Edits to an antibody Fv modelled against a GIY-YIG domain-containing protein

Target, a GIY-YIG domain-containing protein from Pseudomonadaceae (possibly a single domain of it): MTGEVGFCDWRPWSERTELAGKNLPGVYVIARSKKKPDNYRINNDFIIYIGETTGQTLADRLRQFNTSAFSERPGHSGGNTFRLILLETTPLEHIWVSACPVDMGQPYTTAYIKHLERKLLWEYVCTWGRYPDCNRS

Starting binder: VH: EVQLVQSGAEVKKPGESLKISCKGSGYSSTDDYVGWVRQMPGKGLEWMGIIYIAFSETRYSPSFQGQVTISADKSITTAYLQWSSLKASDTAMYYCARRSVTTSQYFAHWGQGTLVTVSS VL: DIVMTQTPLSSPVTLGQPASISCRSSQSLLESGGFTALYWLQQRPGQPPRLLIYEASDRASGVPDRFSGSGAGTDFTLKISRVEAEDVGVYYCMQYLQRTYTFGGGTKVEIK

The two are predicted to dock like this:
Amino acid sequence: MTGEVGFCDWRPWSERTELAGKNLPGVYVIARSKKKPDNYRINNDFIIYIGETTGQTLADRLRQFNTSAFSERPGHSGGNTFRLILLETTPLEHIWVSACPVDMGQPYTTAYIKHLERKLLWEYVCTWGRYPDCNRS
Amino acid sequence: EVQLVQSGAEVKKPGESLKISCKGSGYSSTDDYVGWVRQMPGKGLEWMGIIYIAFSETRYSPSFQGQVTISADKSITTAYLQWSSLKASDTAMYYCARRSVTTSQYFAHWGQGTLVTVSS
Amino acid sequence: DIVMTQTPLSSPVTLGQPASISCRSSQSLLESGGFTALYWLQQRPGQPPRLLIYEASDRASGVPDRFSGSGAGTDFTLKISRVEAEDVGVYYCMQYLQRTYTFGGGTKVEIK
């Protein structure tokens, strides 16, 4: 099943700087899972965060998430939420990331990224009756 | 090798203040949680609270909220457990335990314990 | 609050014979992502606790294979396949679901 078109294969969090298309804007998903997540279902309950970036690269945005989760510089709301509610009981060895880089030229890049992020959040909420743990909305 | 070294045994009177320590060594990261556990004489283990050293972010067990203060000094990788006014019922062994953010083996490292005796 | 109930309270056992310790939680310890929030600790006389089993069934580093954990949901078991003199002590289960932490009451293993 290939319902998650354009997303790269899941990689461990330690490899977040090695994602394909990391120098592009796009949508990314972060999962908490004992085993590597299945690439077929973005709305799996393993998903703890669905995020996007339109003005920065995926690499920069993931760096910000990591900094807010572990370092002294808060600046990513998802990373701050992860630190406050999940880090205590979730080891890094069980965090995974996948990204969908987007390069369609403006304004199509920004429009598509915002559409895709909201679509994925909608699908997750329809499946689970709640947002991912690190998404406030 | 990872070690947690706690401060020495304490003999105190009711009403006195006390601050005991748990110093970590043998690892290069301040991305640690340190939990505190009480064991009253002849009794089981009780969770008191936990602190994320890097941000000094503390959470308490409901039974211990307002009864103790947990704090940290990240520059020396040390967590503290503190009472403003000790009671005889605080007589117990107190353990610290380390949880690294990288591994599933939570609380694989424990301090040797600090015996606190509070008597008139 | 999640209540952890251990049985038996005391388990006198002959050297070389098996021991089995039960831990029951008041609610399921299964988390999304395939995690089970259940640990087993050993406390030898006069010593701090020691991690034996994490995630219900995984042996911690340096723990002999005579120790095994099993169970799911609300019912968990620690087994010692052949008790040795150094296994004397008190065994605790601990849960950490949703950043709450509670211990079972402990089970004392003794040589008879």

The site centres on target residues 83 to 94, where a helix runs into a loop. Target Phe70 and Glu72 flank it near the heavy chain, and target Arg32 to Lys34 near the light chain. Binder residues are labelled heavy or light and numbered sequentially along each chain. All structures and outcomes here are computed rather than measured, and real binding may differ. Each mutant is made from the running best, initially the starting binder.

The first mutant changes heavy arginine 59 to glycine and heavy tyrosine 106 to phenylalanine. Calculations indicate that the pair disfavors complex formation, and it is dropped. Heavy Gly59 cannot make the arginine's salt bridge to target Glu88. Heavy Phe106 still rests on target Thr89 and Pro91 but lacks the hydroxyl that hydrogen-bonds to the target backbone at Thr89 and Thr90. Light Arg99 gains a salt bridge to target Glu88, apparently without making up the difference.

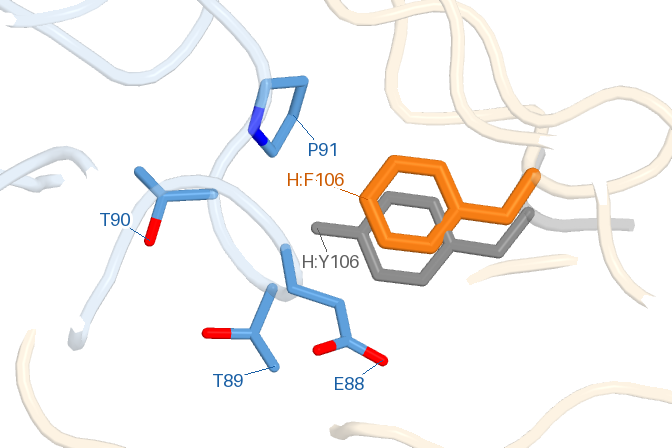
Heavy tyrosine 106 to phenylalanine beside target Glu88 to Pro91, with the old side chain gray, the new one orange and target residues blue. Each close-up shows one of several predicted models, with close polar atoms joined by dashes; only those that persist from model to model count as bonds in the text.

Change heavy glutamate 57 to aspartate and heavy valine 101 to tryptophan, and the predicted binding ends up far weaker. The model cannot place this mutant reliably. In the running best, heavy Glu57 pairs with target Arg83, while heavy Val101 lies against target Phe70 and Leu87 and shares a backbone hydrogen bond with target Leu92. Aspartate may be too short for the salt bridge, or tryptophan too bulky for the valine's place.

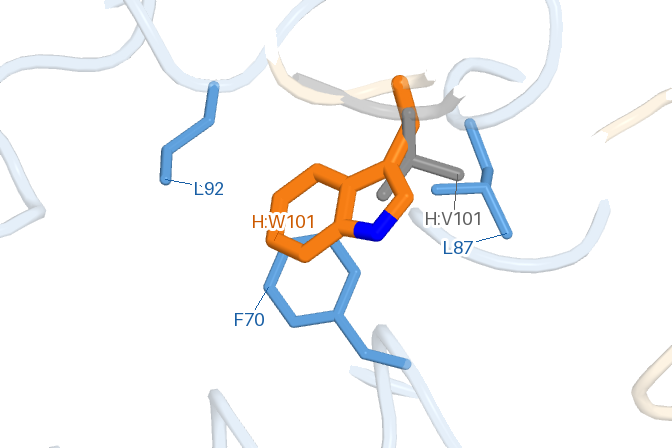
Heavy valine 101 to tryptophan, with target Phe70, Leu87 and Leu92.

Against the running best, heavy isoleucine 50 to threonine with heavy tyrosine 106 to alanine is predicted to give a poorer binder. Heavy Thr50 only grazes target Glu88, where isoleucine packs, and heavy Ala106 loses the tyrosine's contacts with target Thr89 to Pro91. Heavy Tyr33 and Tyr52 also shed contacts, suggesting that the smaller side chains loosen the surrounding fit.

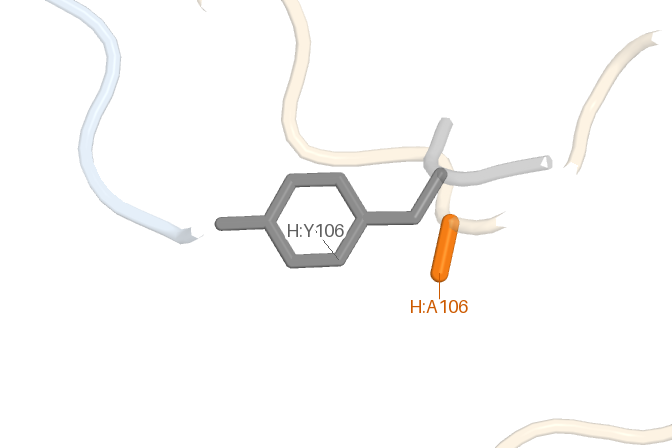
Heavy tyrosine 106 to alanine, with the old binder laid onto the new pose and no target residue near enough to draw.

Per the model, heavy phenylalanine 55 to alanine with heavy threonine 102 to tyrosine probably boosts affinity, and this mutant becomes the running best. Heavy Ala55 gives up most of the ring's contact with target Phe70 to Glu72 and Arg83, but heavy Tyr52 now packs against target Phe70 and hydrogen-bonds to its backbone. Heavy Tyr102 lies on target Leu92, which threonine only brushes. The gain may come from making room for heavy Tyr52, from covering the nonpolar leucine, or from both.

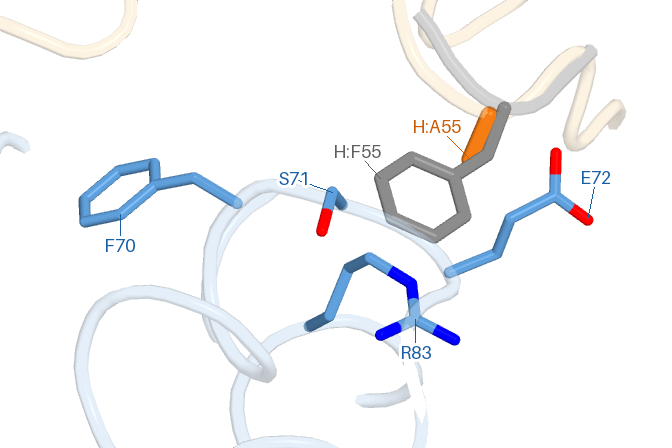
Heavy phenylalanine 55 to alanine, with target Phe70, Ser71, Glu72 and Arg83.

The binder is next altered by heavy tyrosine 106 to phenylalanine and light glutamate 55 to tryptophan. Its predicted grip tightens, and both edits are carried forward. Light Trp55 forfeits a salt bridge to target Lys34 but stays against that residue and extends to target Pro91 and His94. Heavy Phe106 again keeps the ring's packing without the hydrogen bonds. Since that edit also occurs in the losing first mutant, the tryptophan's broad surface is the likelier source of the gain, although neither edit is tested alone.

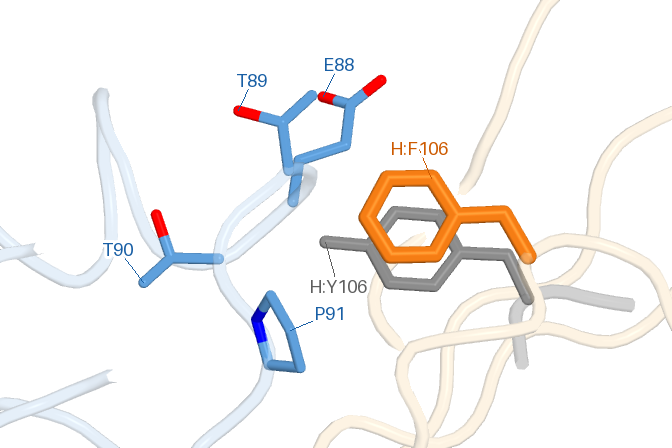
Heavy tyrosine 106 to phenylalanine, with target Glu88, Thr89, Thr90 and Pro91.

For heavy aspartate 31 to glutamate, heavy isoleucine 53 to methionine and light tyrosine 96 to isoleucine, the computed outcome is improved engagement, and all three join the running best. The longer heavy Glu31 settles against target Phe70, which aspartate hardly reaches. Light Ile96 retains little of the tyrosine's contact with target Thr89, and heavy position 53 has no lasting target contact before or after. The backbone of heavy Ser104 regains a hydrogen bond to target Glu93, while light Trp55 leaves target His94. These shifts do not clearly explain the gain.

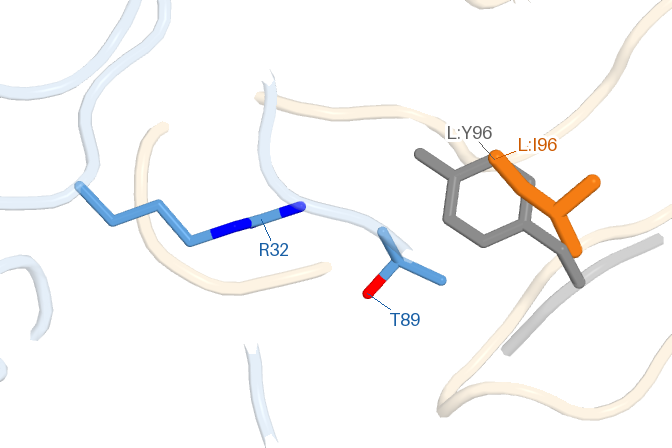
Light tyrosine 96 to isoleucine, with target Arg32 and Thr89.

Calculations indicate that heavy tyrosine 33 to phenylalanine with heavy alanine 54 to proline is roughly neutral toward complex formation, so the running best stands. Heavy Phe33 keeps the packing against target Leu87 and Glu88 but loses the hydrogen bond to the latter's backbone, which heavy Arg99 picks up. Heavy Pro54, like alanine, merely skims target Phe70. The hydroxyl of heavy Tyr33 thus seems dispensable.

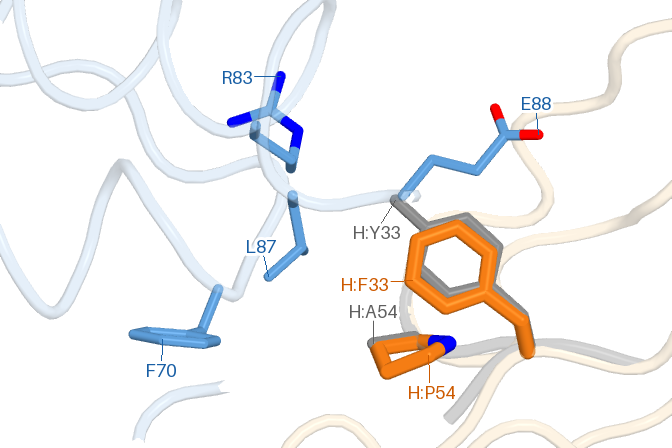
Heavy tyrosine 33 to phenylalanine and heavy alanine 54 to proline, with target Phe70, Arg83, Leu87 and Glu88.

Change heavy phenylalanine 106 to isoleucine and light isoleucine 96 to arginine, and the modelled binder ends up weaker. Heavy Ile106 fails to hold the ring's contact with target Thr89 and Pro91. Light Arg96 reaches target Thr89 but brings a positive charge near target Arg32. Lost packing and charge repulsion are both plausible causes.

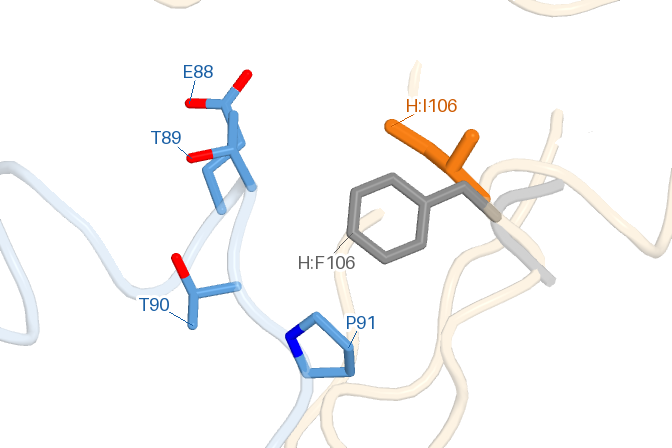
Heavy phenylalanine 106 to isoleucine, with target Glu88 to Pro91.

Against the running best, heavy tyrosine 52 to methionine with light phenylalanine 35 to isoleucine is predicted to leave a poorer binder. Heavy Met52 still touches target Phe70, but loses the hydrogen bond to its backbone and the packing against target Arg83 and Leu87. Light Ile35 keeps target Arg32 and His94 while releasing target Ser33 and Lys34. Flat rings appear to span these patches better than aliphatic side chains do.

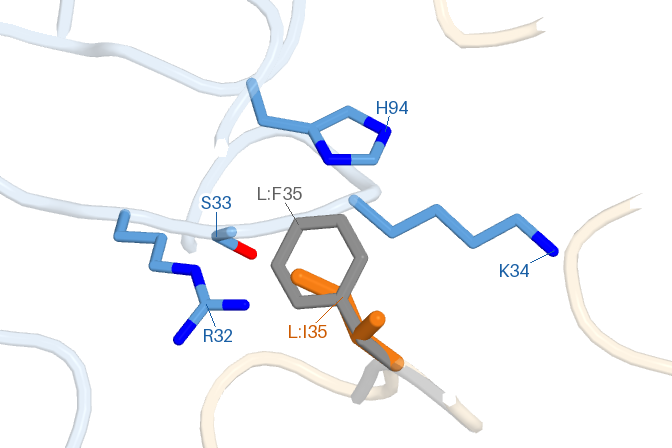
Light phenylalanine 35 to isoleucine, with target Arg32, Ser33, Lys34 and His94.

Per the model, combining heavy tyrosine 52 to histidine, light phenylalanine 35 to glutamine and light aspartate 58 to glutamate probably lowers affinity sharply. No dependable structure emerges, so the new contacts are unknown. The same two aromatic residues give way to smaller, more polar ones, which may pack poorly. Lengthening light Asp58 could also disturb its salt bridge to target Lys34.

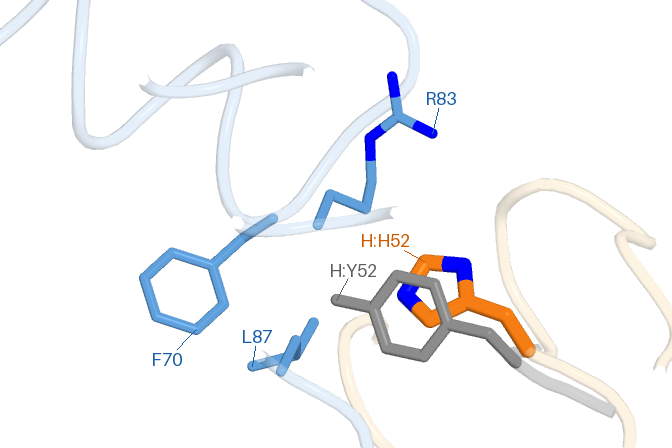
Heavy tyrosine 52 to histidine, with the mutant laid onto the earlier design's pose beside target Phe70, Arg83 and Leu87.

The binder is altered by heavy tyrosine 33 to asparagine and heavy tyrosine 102 to aspartate. Its predicted grip loosens greatly, and its placement on the target becomes uncertain. In the running best, heavy Tyr33 covers target Leu87 and Glu88, and heavy Tyr102 covers target Leu92. Short polar side chains presumably suit these leucines poorly, and the aspartate may be repelled by nearby target Glu93.

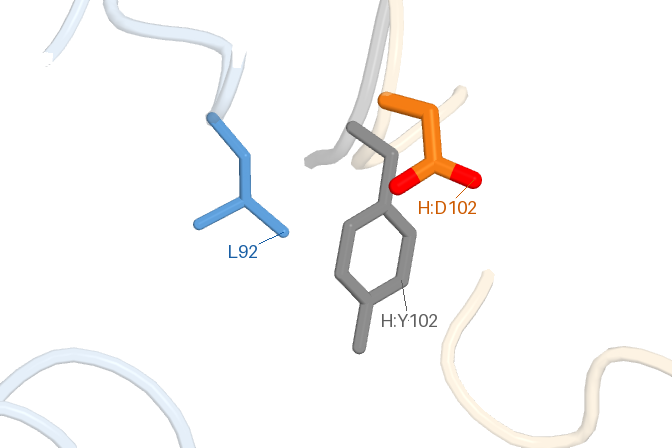
Heavy tyrosine 102 to aspartate, with target Leu92.

For heavy glutamate 31 to aspartate with heavy tyrosine 52 to glycine, the computed outcome is weaker engagement. Heavy Asp31 here keeps the contact with target Phe70, whereas heavy Gly52 loses the tyrosine's hold on target Phe70, Arg83 and Leu87. Heavy Tyr33 also loses its hydrogen bond to the backbone of target Glu88. The missing ring is the likelier cause, though the edits are not separated.

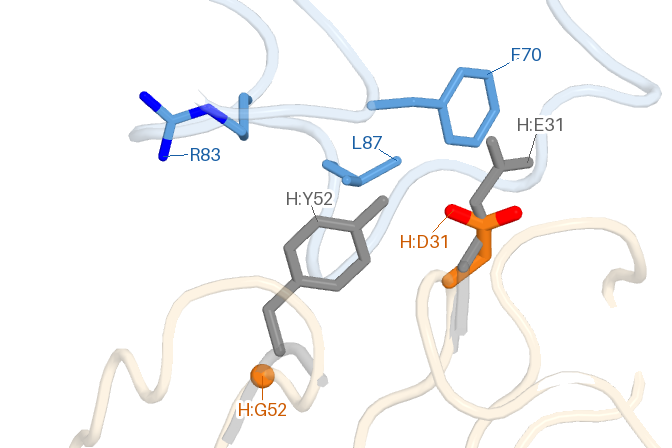
Heavy tyrosine 52 to glycine and heavy glutamate 31 to aspartate, with target Phe70, Arg83 and Leu87.

Calculations indicate that heavy arginine 59 to tryptophan with light tyrosine 101 to histidine disfavors complex formation. Both edits withdraw partners from target Glu88: heavy Trp59 offers no salt bridge, and light His101 keeps only a faint contact in place of the tyrosine's hydrogen bond and packing. As in the first mutant, light Arg99 forms a salt bridge to that glutamate and leaves target Ile85, which seems an inadequate substitute.

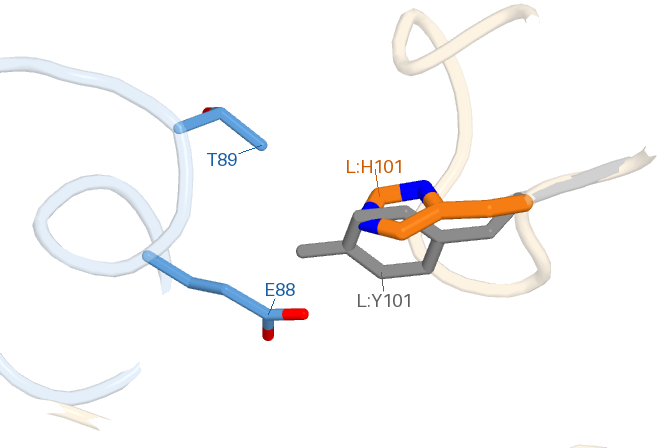
Light tyrosine 101 to histidine, with target Glu88 and Thr89.

Change heavy glutamate 57 to arginine and light tyrosine 101 to arginine, and the expected binding ends up far weaker. Heavy Arg57 turns a like-charge approach to target Glu72 into a salt bridge, but abandons the salt bridge and packing with target Arg83. Light Arg101 bonds to the backbone of target Glu88 instead of its side chain, and neither it nor heavy Ile50 now packs there. The original partnerships appear to be worth more than the new ones.

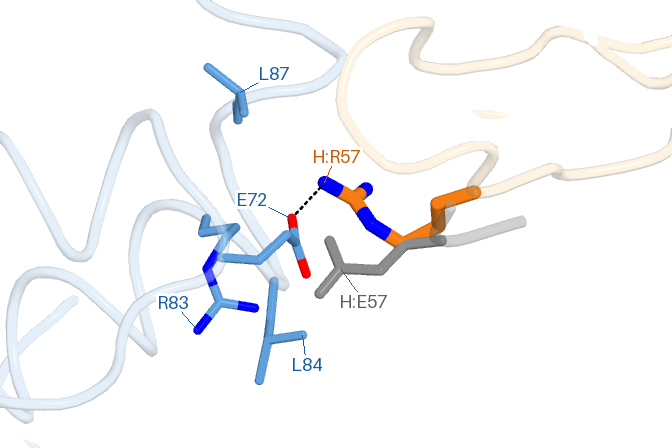
Heavy glutamate 57 to arginine, with target Glu72, Arg83, Leu84 and Leu87.

Against the running best, heavy serine 104 to alanine, heavy phenylalanine 106 to leucine and light arginine 99 to lysine are together predicted to give a poorer binder. Heavy Ala104 loses the hydrogen bonds to target Glu93 and His94, and heavy Leu106 keeps target Thr89 but not Pro91. Light Lys99 still bonds to the backbone of target Ile85, yet no longer packs against it or bonds to target Leu84. Each seemingly conservative edit removes something, so any could contribute.

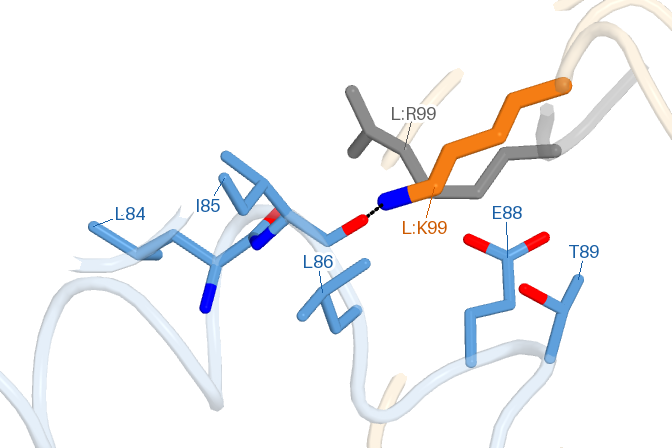
Light arginine 99 to lysine, with target Leu84, Ile85, Leu86, Glu88 and Thr89.

Per the model, combining heavy tyrosine 102 to alanine, heavy serine 104 to threonine and light arginine 99 to phenylalanine probably lowers affinity by a wide margin. The complex is too uncertain for its contacts to be read. Heavy Ala102 would be expected to uncover target Leu92, and light Phe99 cannot reproduce the arginine's hydrogen bonds to the backbone of target Leu84 and Ile85. The added methyl of heavy Thr104 might also crowd target Glu93 and His94.

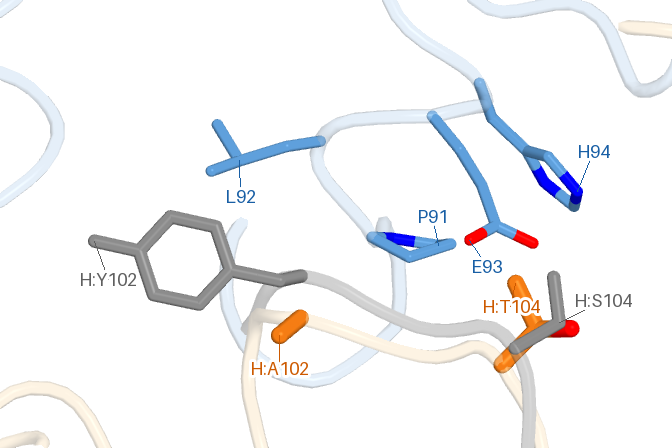
Heavy serine 104 to threonine and heavy tyrosine 102 to alanine, with target Pro91 to His94.

The best design overall is the sixth mutant, which has a confidently modelled interface and is predicted to bind far better than the starting binder. It carries heavy Glu31, Met53, Ala55, Tyr102 and Phe106, with light Trp55 and Ile96.

Its sequence is: VH: EVQLVQSGAEVKKPGESLKISCKGSGYSSTEDYVGWVRQMPGKGLEWMGIIYMAASETRYSPSFQGQVTISADKSITTAYLQWSSLKASDTAMYYCARRSVYTSQFFAHWGQGTLVTVSS VL: DIVMTQTPLSSPVTLGQPASISCRSSQSLLESGGFTALYWLQQRPGQPPRLLIYWASDRASGVPDRFSGSGAGTDFTLKISRVEAEDVGVYYCMQILQRTYTFGGGTKVEIK

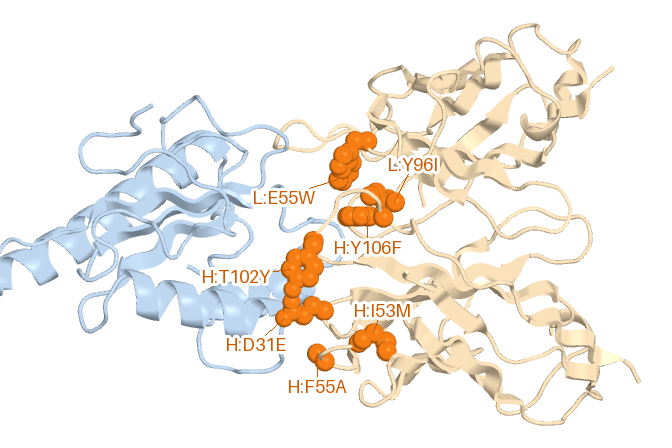
The whole final complex, with the target pale blue, the binder pale orange and side chains that differ from the start as orange spheres.

Because every mutant combines edits, preferences at single positions remain inferences. The predictions favor aromatic rings across the site: heavy Tyr52 on target Phe70, Arg83 and Leu87, tyrosine or phenylalanine at heavy 33 on target Leu87 and Glu88, and either ring at heavy 106 on target Thr89 and Pro91. They likewise favor heavy Tyr102 on target Leu92, and light Phe35 and Trp55 around target Lys34. Bulk does not suit every position, and the best design has alanine at heavy 55 and retains the compact heavy Val101.

Among polar contacts, the predictions favor heavy Arg59 and light Tyr101 around target Glu88, heavy Glu57 opposite target Arg83, heavy Ser104 beside target Glu93 and His94, and light Arg99 on the backbone of target Leu84 and Ile85. The best design also keeps acidic light Glu31 and Asp58 facing target Arg32 and Lys34. The predictions weigh against replacing the favored rings with small, polar or aliphatic side chains, removing the partners of target Arg83 or Glu88, and placing a positive charge near target Arg32.